Side-chain swaps in a minibinder against an Hpt domain-containing protein

The target is an Hpt domain-containing protein from Defluviimonas.

Target sequence: MSDERIDKSALKRLIAVIGGAFEDFEELRDDYVSGAPDLVEALRTSGAEADWSAMRIAAHTLKSNARDFGATRLAQLCERLEHQCRDGSVDAPQQKIDEIAAEERASREALISVSANDVTGD

Starting binder sequence: DLLEFLERDEELLELIPELALEVIEEAEESGASELEKTFKLEDADVRVKIVYEGDDDEFILVFREGGGRSIKLFRVFKDELDDIKSSLERNRV

The predicted pose of the binder on its target:
Amino acid sequence: MSDERIDKSALKRLIAVIGGAFEDFEELRDDYVSGAPDLVEALRTSGAEADWSAMRIAAHTLKSNARDFGATRLAQLCERLEHQCRDGSVDAPQQKIDEIAAEERASREALISVSANDVTGD
Amino acid sequence: DLLEFLERDEELLELIPELALEVIEEAEESGASELEKTFKLEDADVRVKIVYEGDDDEFILVFREGGGRSIKLFRVFKDELDDIKSSLERNRV
Repeated sequence: MSDERIDKSALKRLIAVIGGAFEDFEELRDDYVSGAPDLVEALRTSGAEADWSAMRIAAHTLKSNARDFGATRLAQLCERLEHQCRDGSVDAPQQKIDEIAAEERASREALISVSANDVTGD
Repeated sequence: DLLEFLERDEELLELIPELALEVIEEAEESGASELEKTFKLEDADVRVKIVYEGDDDEFILVFREGGGRSIKLFRVFKDELDDIKSSLERNRV
């Protein structure tokens, strides 16, 4: 069930970019997992302040990181929020942030379960 | 968060934006939509792979410490590197 949230092709691309072994992927994944909740908190702070510029930056960063780690739905949610920030009008920001937070938690759990076979196998 | 990482070492802070511009210029001169190069920064004891993805106007920066086992990866907009460079120009000694 959680494996469906993670695009394994994206993970294989990531390991190709870093030219590394599974241990290098694990270090990057652990950095992502530890930092992603902070980006969600940055979305909540910027939303409470109606600071769309800060929100755009946090949404873009989380989108890009999620995309690298194959969390495609999370990336899509962040992209939609980022786009609204650029337009200067964000509808129901707390609702969108809650949806992002839920997907971040689910994708984080799926990433923790990724094995070496998932990123090095054919 | 890239700026915070770069501020740990003067060589990184001064050179990374310039090296990223070198990668863009080479991609534009060759007509490539993507280009990657690896640089060794001797004073910081760091290897950096800079990947320019021209379709998205983004970089992937992969840092490896020469004596360590740590790896750091940042995906950043070109605009973020421009902002860092502008900040350095204002603060030059």

All structures here are modeled, and every effect on binding is a prediction drawn from them, not a measurement.

Problem 1. The starting binder is the first parent sequence. Its Arg75, on strand 4, forms a salt bridge with target Asp68. After Arg75Tyr, how well does it bind?

Solution. Less well, the prediction says. The candidate cannot be placed reliably on the target, so losing the charge pair is only a possible cause. The parent sequence stays.

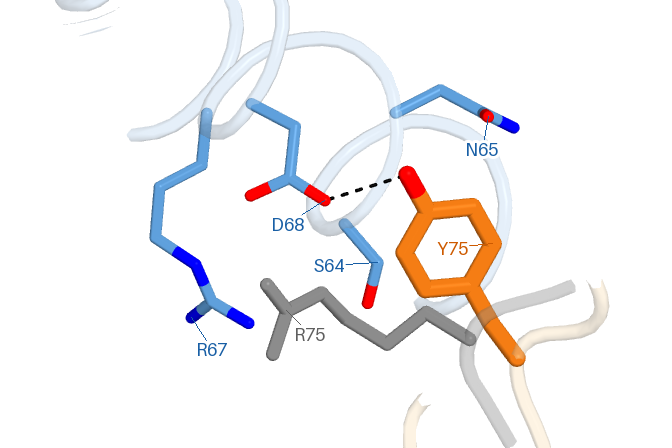
Arg75Tyr, with the old side chain gray, the new one orange, and target Ser64, Asn65, Arg67 and Asp68 blue. The close-ups each come from a single predicted structure, whose polar contacts are dashed; the discussion ignores those that don't recur across predictions.

Problem 2. On strand 4, Ser70 grazes target Glu27, and Leu73 rests against target Leu28. Binder Ile71 contacts target Ile18, Asp24, Glu27 and Leu28, with a backbone hydrogen bond to Glu27. Predict how Ser70Arg, Ile71Tyr and Leu73Glu together affect complex formation.

Solution. It is predicted to be strongly disfavored. No dependable arrangement emerges. Added bulk and charge may suit this hydrophobic patch poorly.

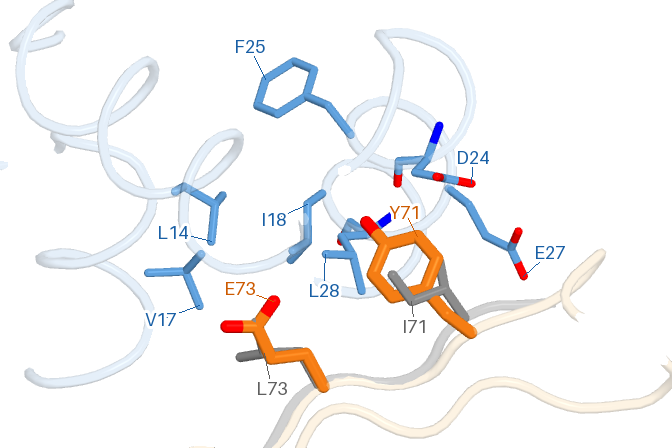
Ile71Tyr and Leu73Glu overlaid on the parent's pose, near target Ile18, Asp24, Glu27 and Leu28.

Problem 3. On strand 3, Val62 contacts target Ile18, while Arg64 hydrogen-bonds to that residue's backbone and pairs with target Asp24. Binder loop residue Arg69 brushes target Glu27. With only Val62Met, Arg64His and Arg69Asn, would binding remain the same?

Solution. No, predicted binding drops sharply. The candidate's placement is uncertain. Shorter, mostly neutral histidine probably cannot replace Arg64, though the other swaps may contribute.

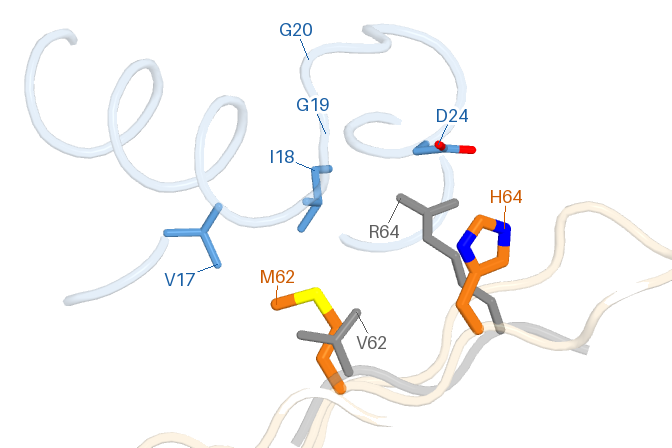
Arg64His and Val62Met near target Val17, Ile18 and Asp24.

Problem 4. Ile60, on strand 3, lies against target Val17. Does Ile60Met disrupt association with the target?

Solution. No, association is predicted to improve, and this candidate becomes the parent sequence. Met60 lightly touches target Leu14, Val17 and Asp68, and binder Glu58 gains a hydrogen bond to target Ser64. Flexible, unbranched methionine may let the sheet settle more comfortably.

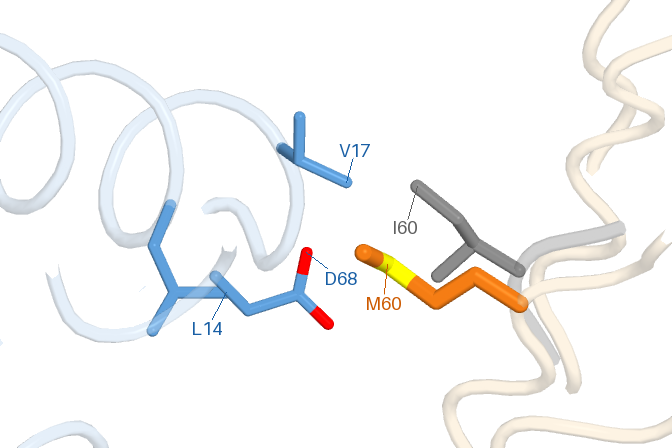
Ile60Met with target Leu14, Val17 and Asp68.

Problem 5. Phe77, on strand 4, leans on target His60. What happens to affinity when Phe77Leu is introduced?

Solution. Predicted affinity holds about steady, and the swap is not kept. Leucine also meets His60, suggesting that this contact needs no aromatic ring from the binder.

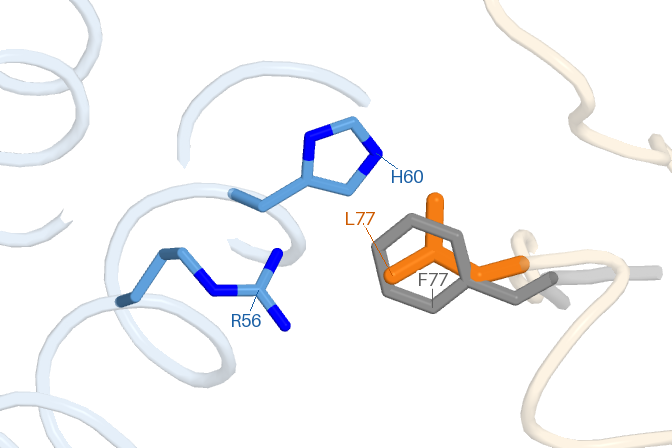
Phe77Leu with target Arg56 and His60.

Problem 6. Binder Arg75 now touches target Ser64 while pairing with Asp68. Is Arg75Tyr enhancing, neutral or detrimental in this parent sequence?

Solution. Detrimental to computed affinity. Tyrosine lies across target Ser64, Asn65 and Asp68 and hydrogen-bonds to Asp68, but this apparently does not repay the lost salt bridge.

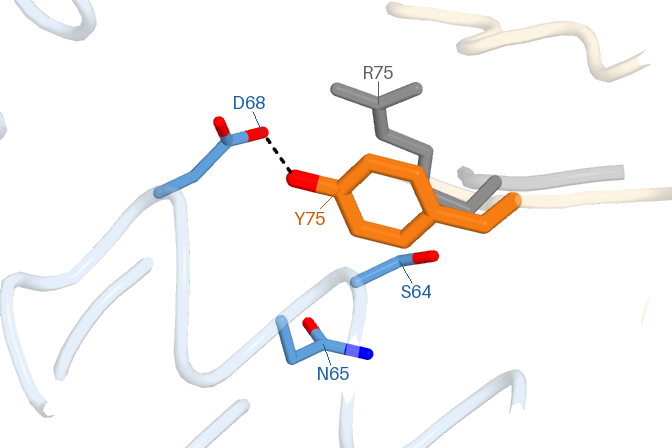
Arg75Tyr with target Ser64, Asn65 and Asp68.

Problem 7. Glu53, on strand 2, paired with target Arg13 at the start but now has no stable target contact. After Glu53Arg, how well does the candidate bind?

Solution. It is expected to bind far less well. Arg53 finds no steady partner either, while binder Arg75 adds packing against target Asp68. These contacts do not explain the drop, though the neighboring arginines might repel each other.

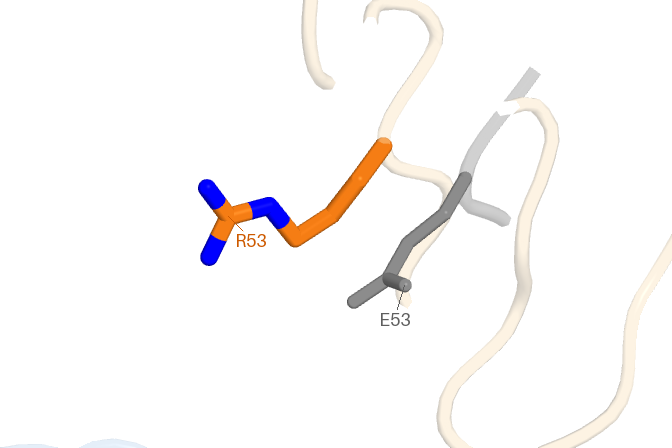
Glu53Arg, with no target residue near enough to draw.

Problem 8. Lys49, on strand 2, touches target Val17 and hydrogen-bonds to its backbone. Predict the effect of Lys49Trp on complex formation.

Solution. Complex formation is predicted to be disfavored. Tryptophan keeps both interactions and also reaches target Ile18, so the contacts leave the decline unexplained.

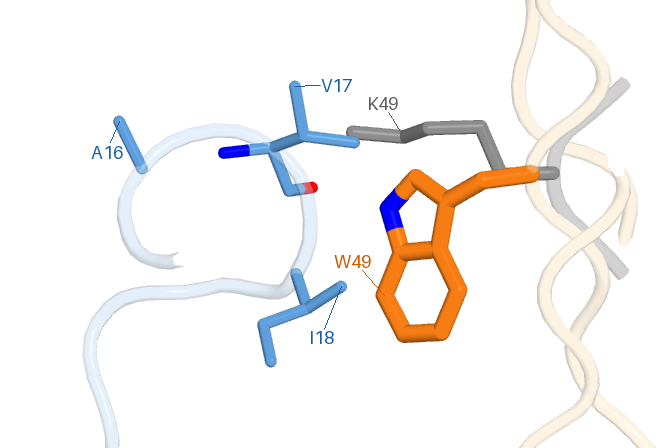
Lys49Trp with target Ala16, Val17 and Ile18.

Problem 9. Along strand 4, Ser70 skims target Glu27, Lys72 forms a salt bridge with target Asp31, and Leu73 meets target Leu28. If Ser70Ala, Lys72Met and Leu73Glu were the only differences, would binding remain the same?

Solution. No, modeled binding decreases greatly, and no trustworthy pose is found. Removing a positive charge and adding a negative one beside Leu28 and Asp31 is a plausible cause.

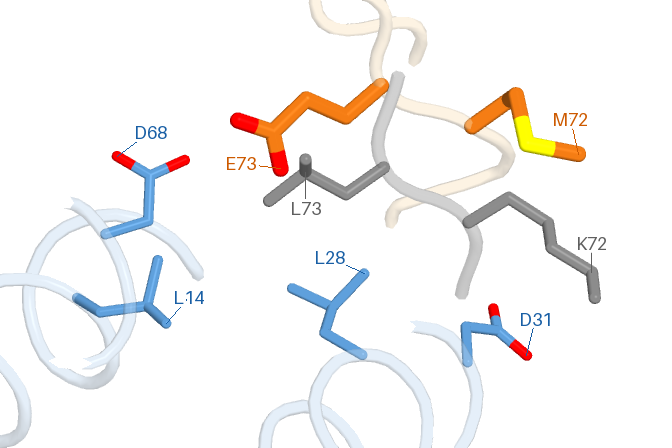
Leu73Glu and Lys72Met with target Leu14, Leu28, Asp31 and Asp68.

Problem 10. Binder Glu53 lacks a steady partner, Arg75 touches target Ser64 and pairs with Asp68, and binder Phe77 meets target His60. Do Glu53Arg, Arg75Tyr and Phe77Leu together disrupt association?

Solution. No, predicted association is promoted, and all three swaps join Met60 in the parent sequence. Arg53 takes over the salt bridge to target Asp68. Tyr75 covers target Ser64, Asn65 and Asp68, hydrogen-bonding to the last, and Leu77 keeps the His60 contact. Binder Asp56 and Asp79 gain salt bridges to target Lys63 and Arg56, respectively, and Met60 settles against target Val17.

None of these swaps helps alone. A likely reading is that Arg53 supplies the charge that tyrosine lacks, while removing Arg75 lets Arg53 approach Asp68.

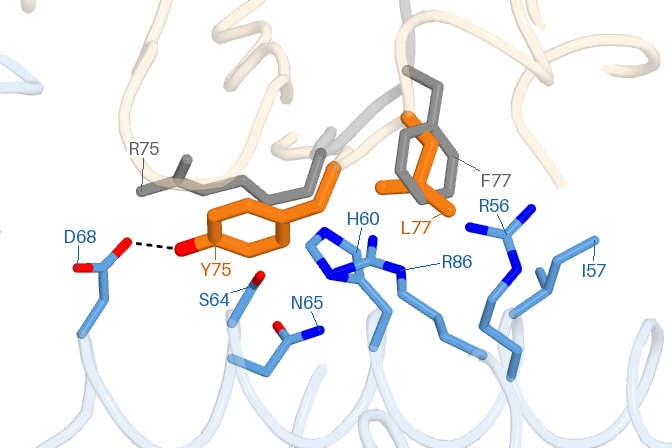
Arg75Tyr and Phe77Leu with target residues including His60, Ser64, Asn65 and Asp68.

Problem 11. Binder Arg53 pairs with target Asp68, Arg69 brushes target Glu27, and Glu80, on helix 3, contacts target Ile57. What happens to affinity with Arg53Glu, Arg69Lys and Glu80Asp?

Solution. Computed affinity falls steeply. Glu53 has no lasting contact, and Lys69 still only brushes Glu27. Asp80 pairs with target Arg56, but binder Asp79 loses that pairing. Leaving Asp68 without its salt bridge may matter most, although no swap is isolated.

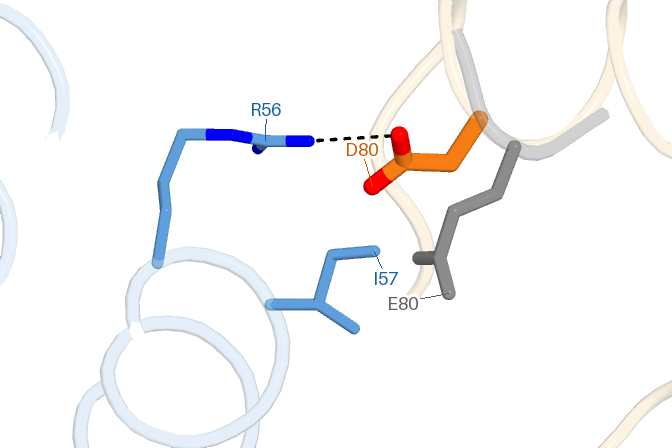
Glu80Asp with target Arg56 and Ile57.

Problem 12. Binder Tyr75 covers target Ser64, Asn65 and Asp68 and hydrogen-bonds to Asp68. Classify Tyr75His: enhancing, neutral or detrimental?

Solution. Detrimental, as modeled. Histidine keeps the hydrogen bond but packs against only Ser64 and Asn65, while binder Leu77 gains contact with target Ile57. The smaller ring may fill the site less well.

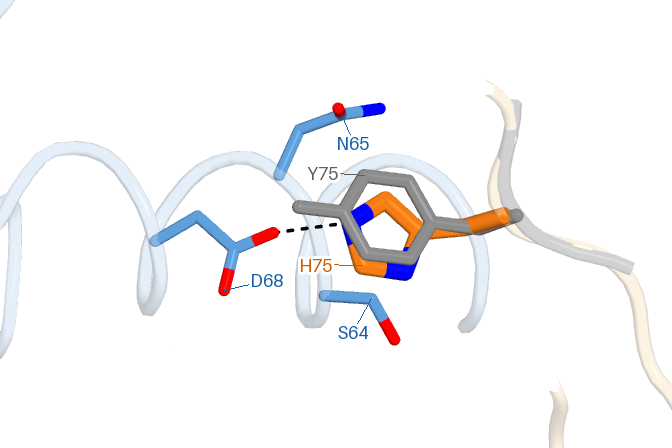
Tyr75His with target Ser64, Asn65 and Asp68.

Problem 13. Val51, on strand 2, grazes target Val17, while binder Arg53 and Tyr75 hold target Asp68 by a salt bridge and a hydrogen bond. After Val51Ile, Arg53Met and Tyr75Phe, how well does the candidate bind?

Solution. Much less well, by prediction. Ile51 still grazes Val17, Met53 skims target Arg67, and Phe75 keeps tyrosine's packing. Binder Glu58 gains a salt bridge to Arg67, while Asp79 loses its own to target Arg56. Both polar links to Asp68 disappear, which probably drives the decline.

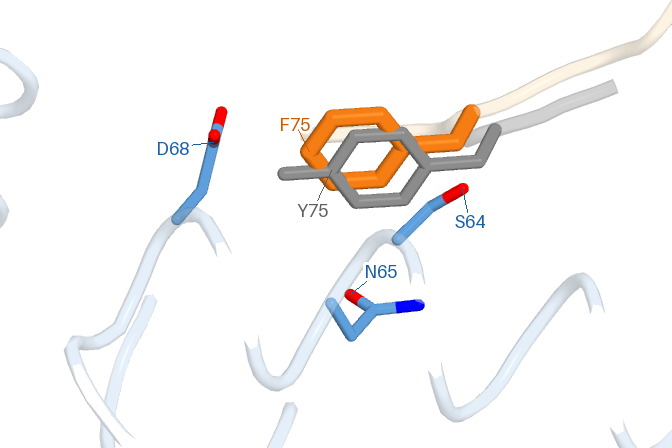
Tyr75Phe with target Ser64, Asn65 and Asp68.

Problem 14. Binder Ile71 nestles among target Ile18, Asp24, Glu27 and Leu28. Predict how Ile71Ala affects complex formation.

Solution. It is predicted to be disfavored. Alanine reaches only Leu28, and although binder Lys49 gains packing against target Val17, the methyl group likely leaves this patch underfilled.

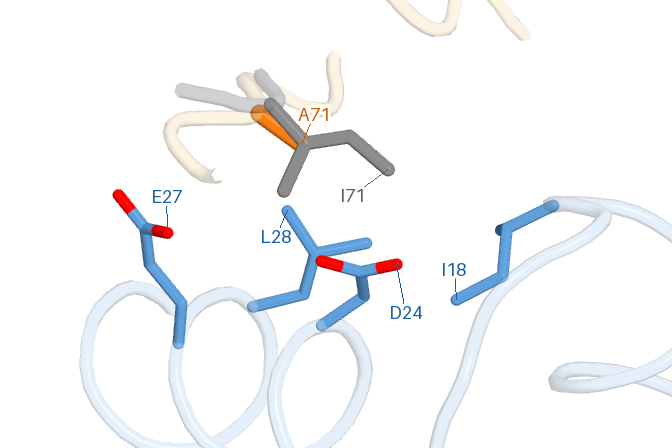
Ile71Ala with target Ile18, Asp24, Glu27 and Leu28.

Problem 15. Binder Glu80 rests on target Ile57. If Glu80Gln were the only difference, would binding remain the same?

Solution. Yes, predicted binding is about the same, and the parent sequence stays. Similarly sized glutamine keeps the contact, suggesting that charge matters little here.

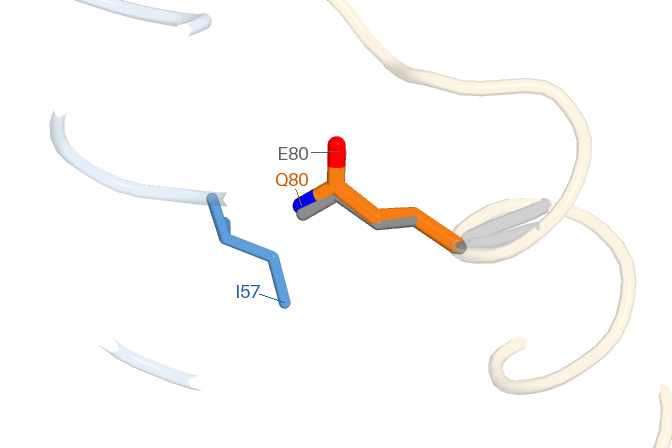
Glu80Gln with target Ile57.

Problem 16. Binder loop residue Asp56 pairs with target Lys63 and Arg67. Binder Ile71 contacts target Ile18, Asp24, Glu27 and Leu28, and binder Lys72 pairs with target Asp31. Do Asp56Gln, Ile71Lys and Lys72Tyr disrupt association?

Solution. Yes, modeled association weakens. Gln56 makes just a hydrogen bond to Lys63, Lys71 touches and pairs with Asp24 alone, and Tyr72 only grazes Leu28. The new salt bridge apparently cannot offset the lost charge pairs and hydrophobic packing.

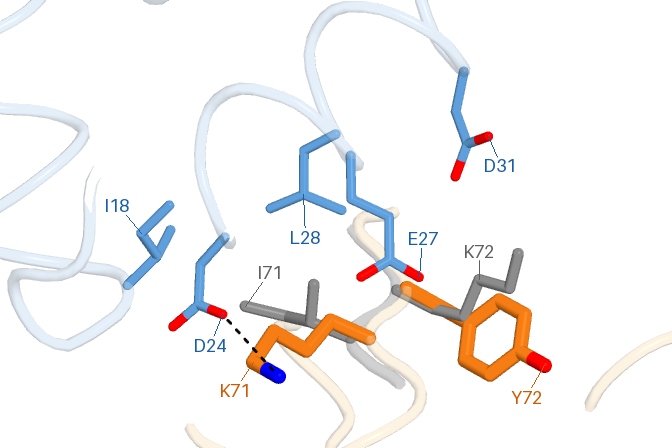
Ile71Lys and Lys72Tyr with target Ile18, Asp24, Glu27, Leu28 and Asp31.

The best design overall is candidate 10, carrying Glu53Arg, Ile60Met, Arg75Tyr and Phe77Leu. It is predicted to bind far better than the start, with a confidently modeled interface.

Final sequence: DLLEFLERDEELLELIPELALEVIEEAEESGASELEKTFKLEDADVRVKIVYRGDDDEFMLVFREGGGRSIKLFYVLKDELDDIKSSLERNRV

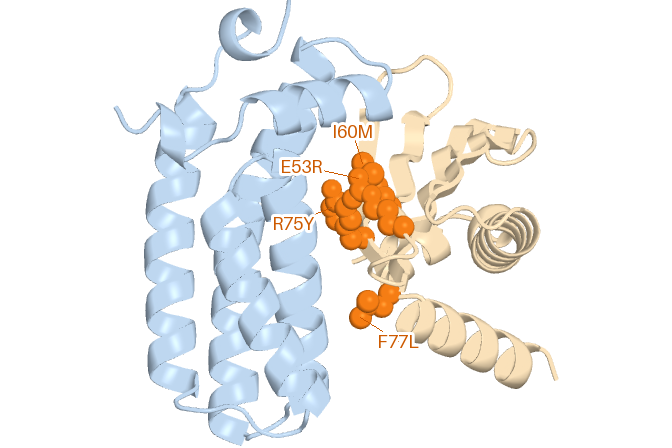
The whole final complex, with the target pale blue, the binder pale orange and side chains that differ from the start as orange spheres.

The predictions favor a binder sheet that lays hydrophobic side chains on the target's helices: Met60 on Val17, Val62 on Ile18, Ile71 on Ile18 and Leu28, and Leu73 on Leu28 and Phe69. At target Asp68, they favor Arg53 and Tyr75 together, combining a salt bridge, a hydrogen bond and ring packing. Binder position 77 appears to accept leucine or phenylalanine, and position 80 glutamate or glutamine.

Around this core, the favored design matches charges, with binder Arg64, Lys72 and Asp79 facing target Asp24, Asp31 and Arg56, respectively, and binder Asp56 facing target Lys63 and Arg67. Binder Lys49 and Arg64 also hydrogen-bond to the target backbone. The predictions argue against shrinking Ile71, putting tryptophan at 49, combining arginines at 53 and 75, or leaving target Asp68 without a positive partner. Charges at binder positions 71 and 73 and the loss of outer salt bridges also look unfavorable, though that evidence comes only from combined swaps.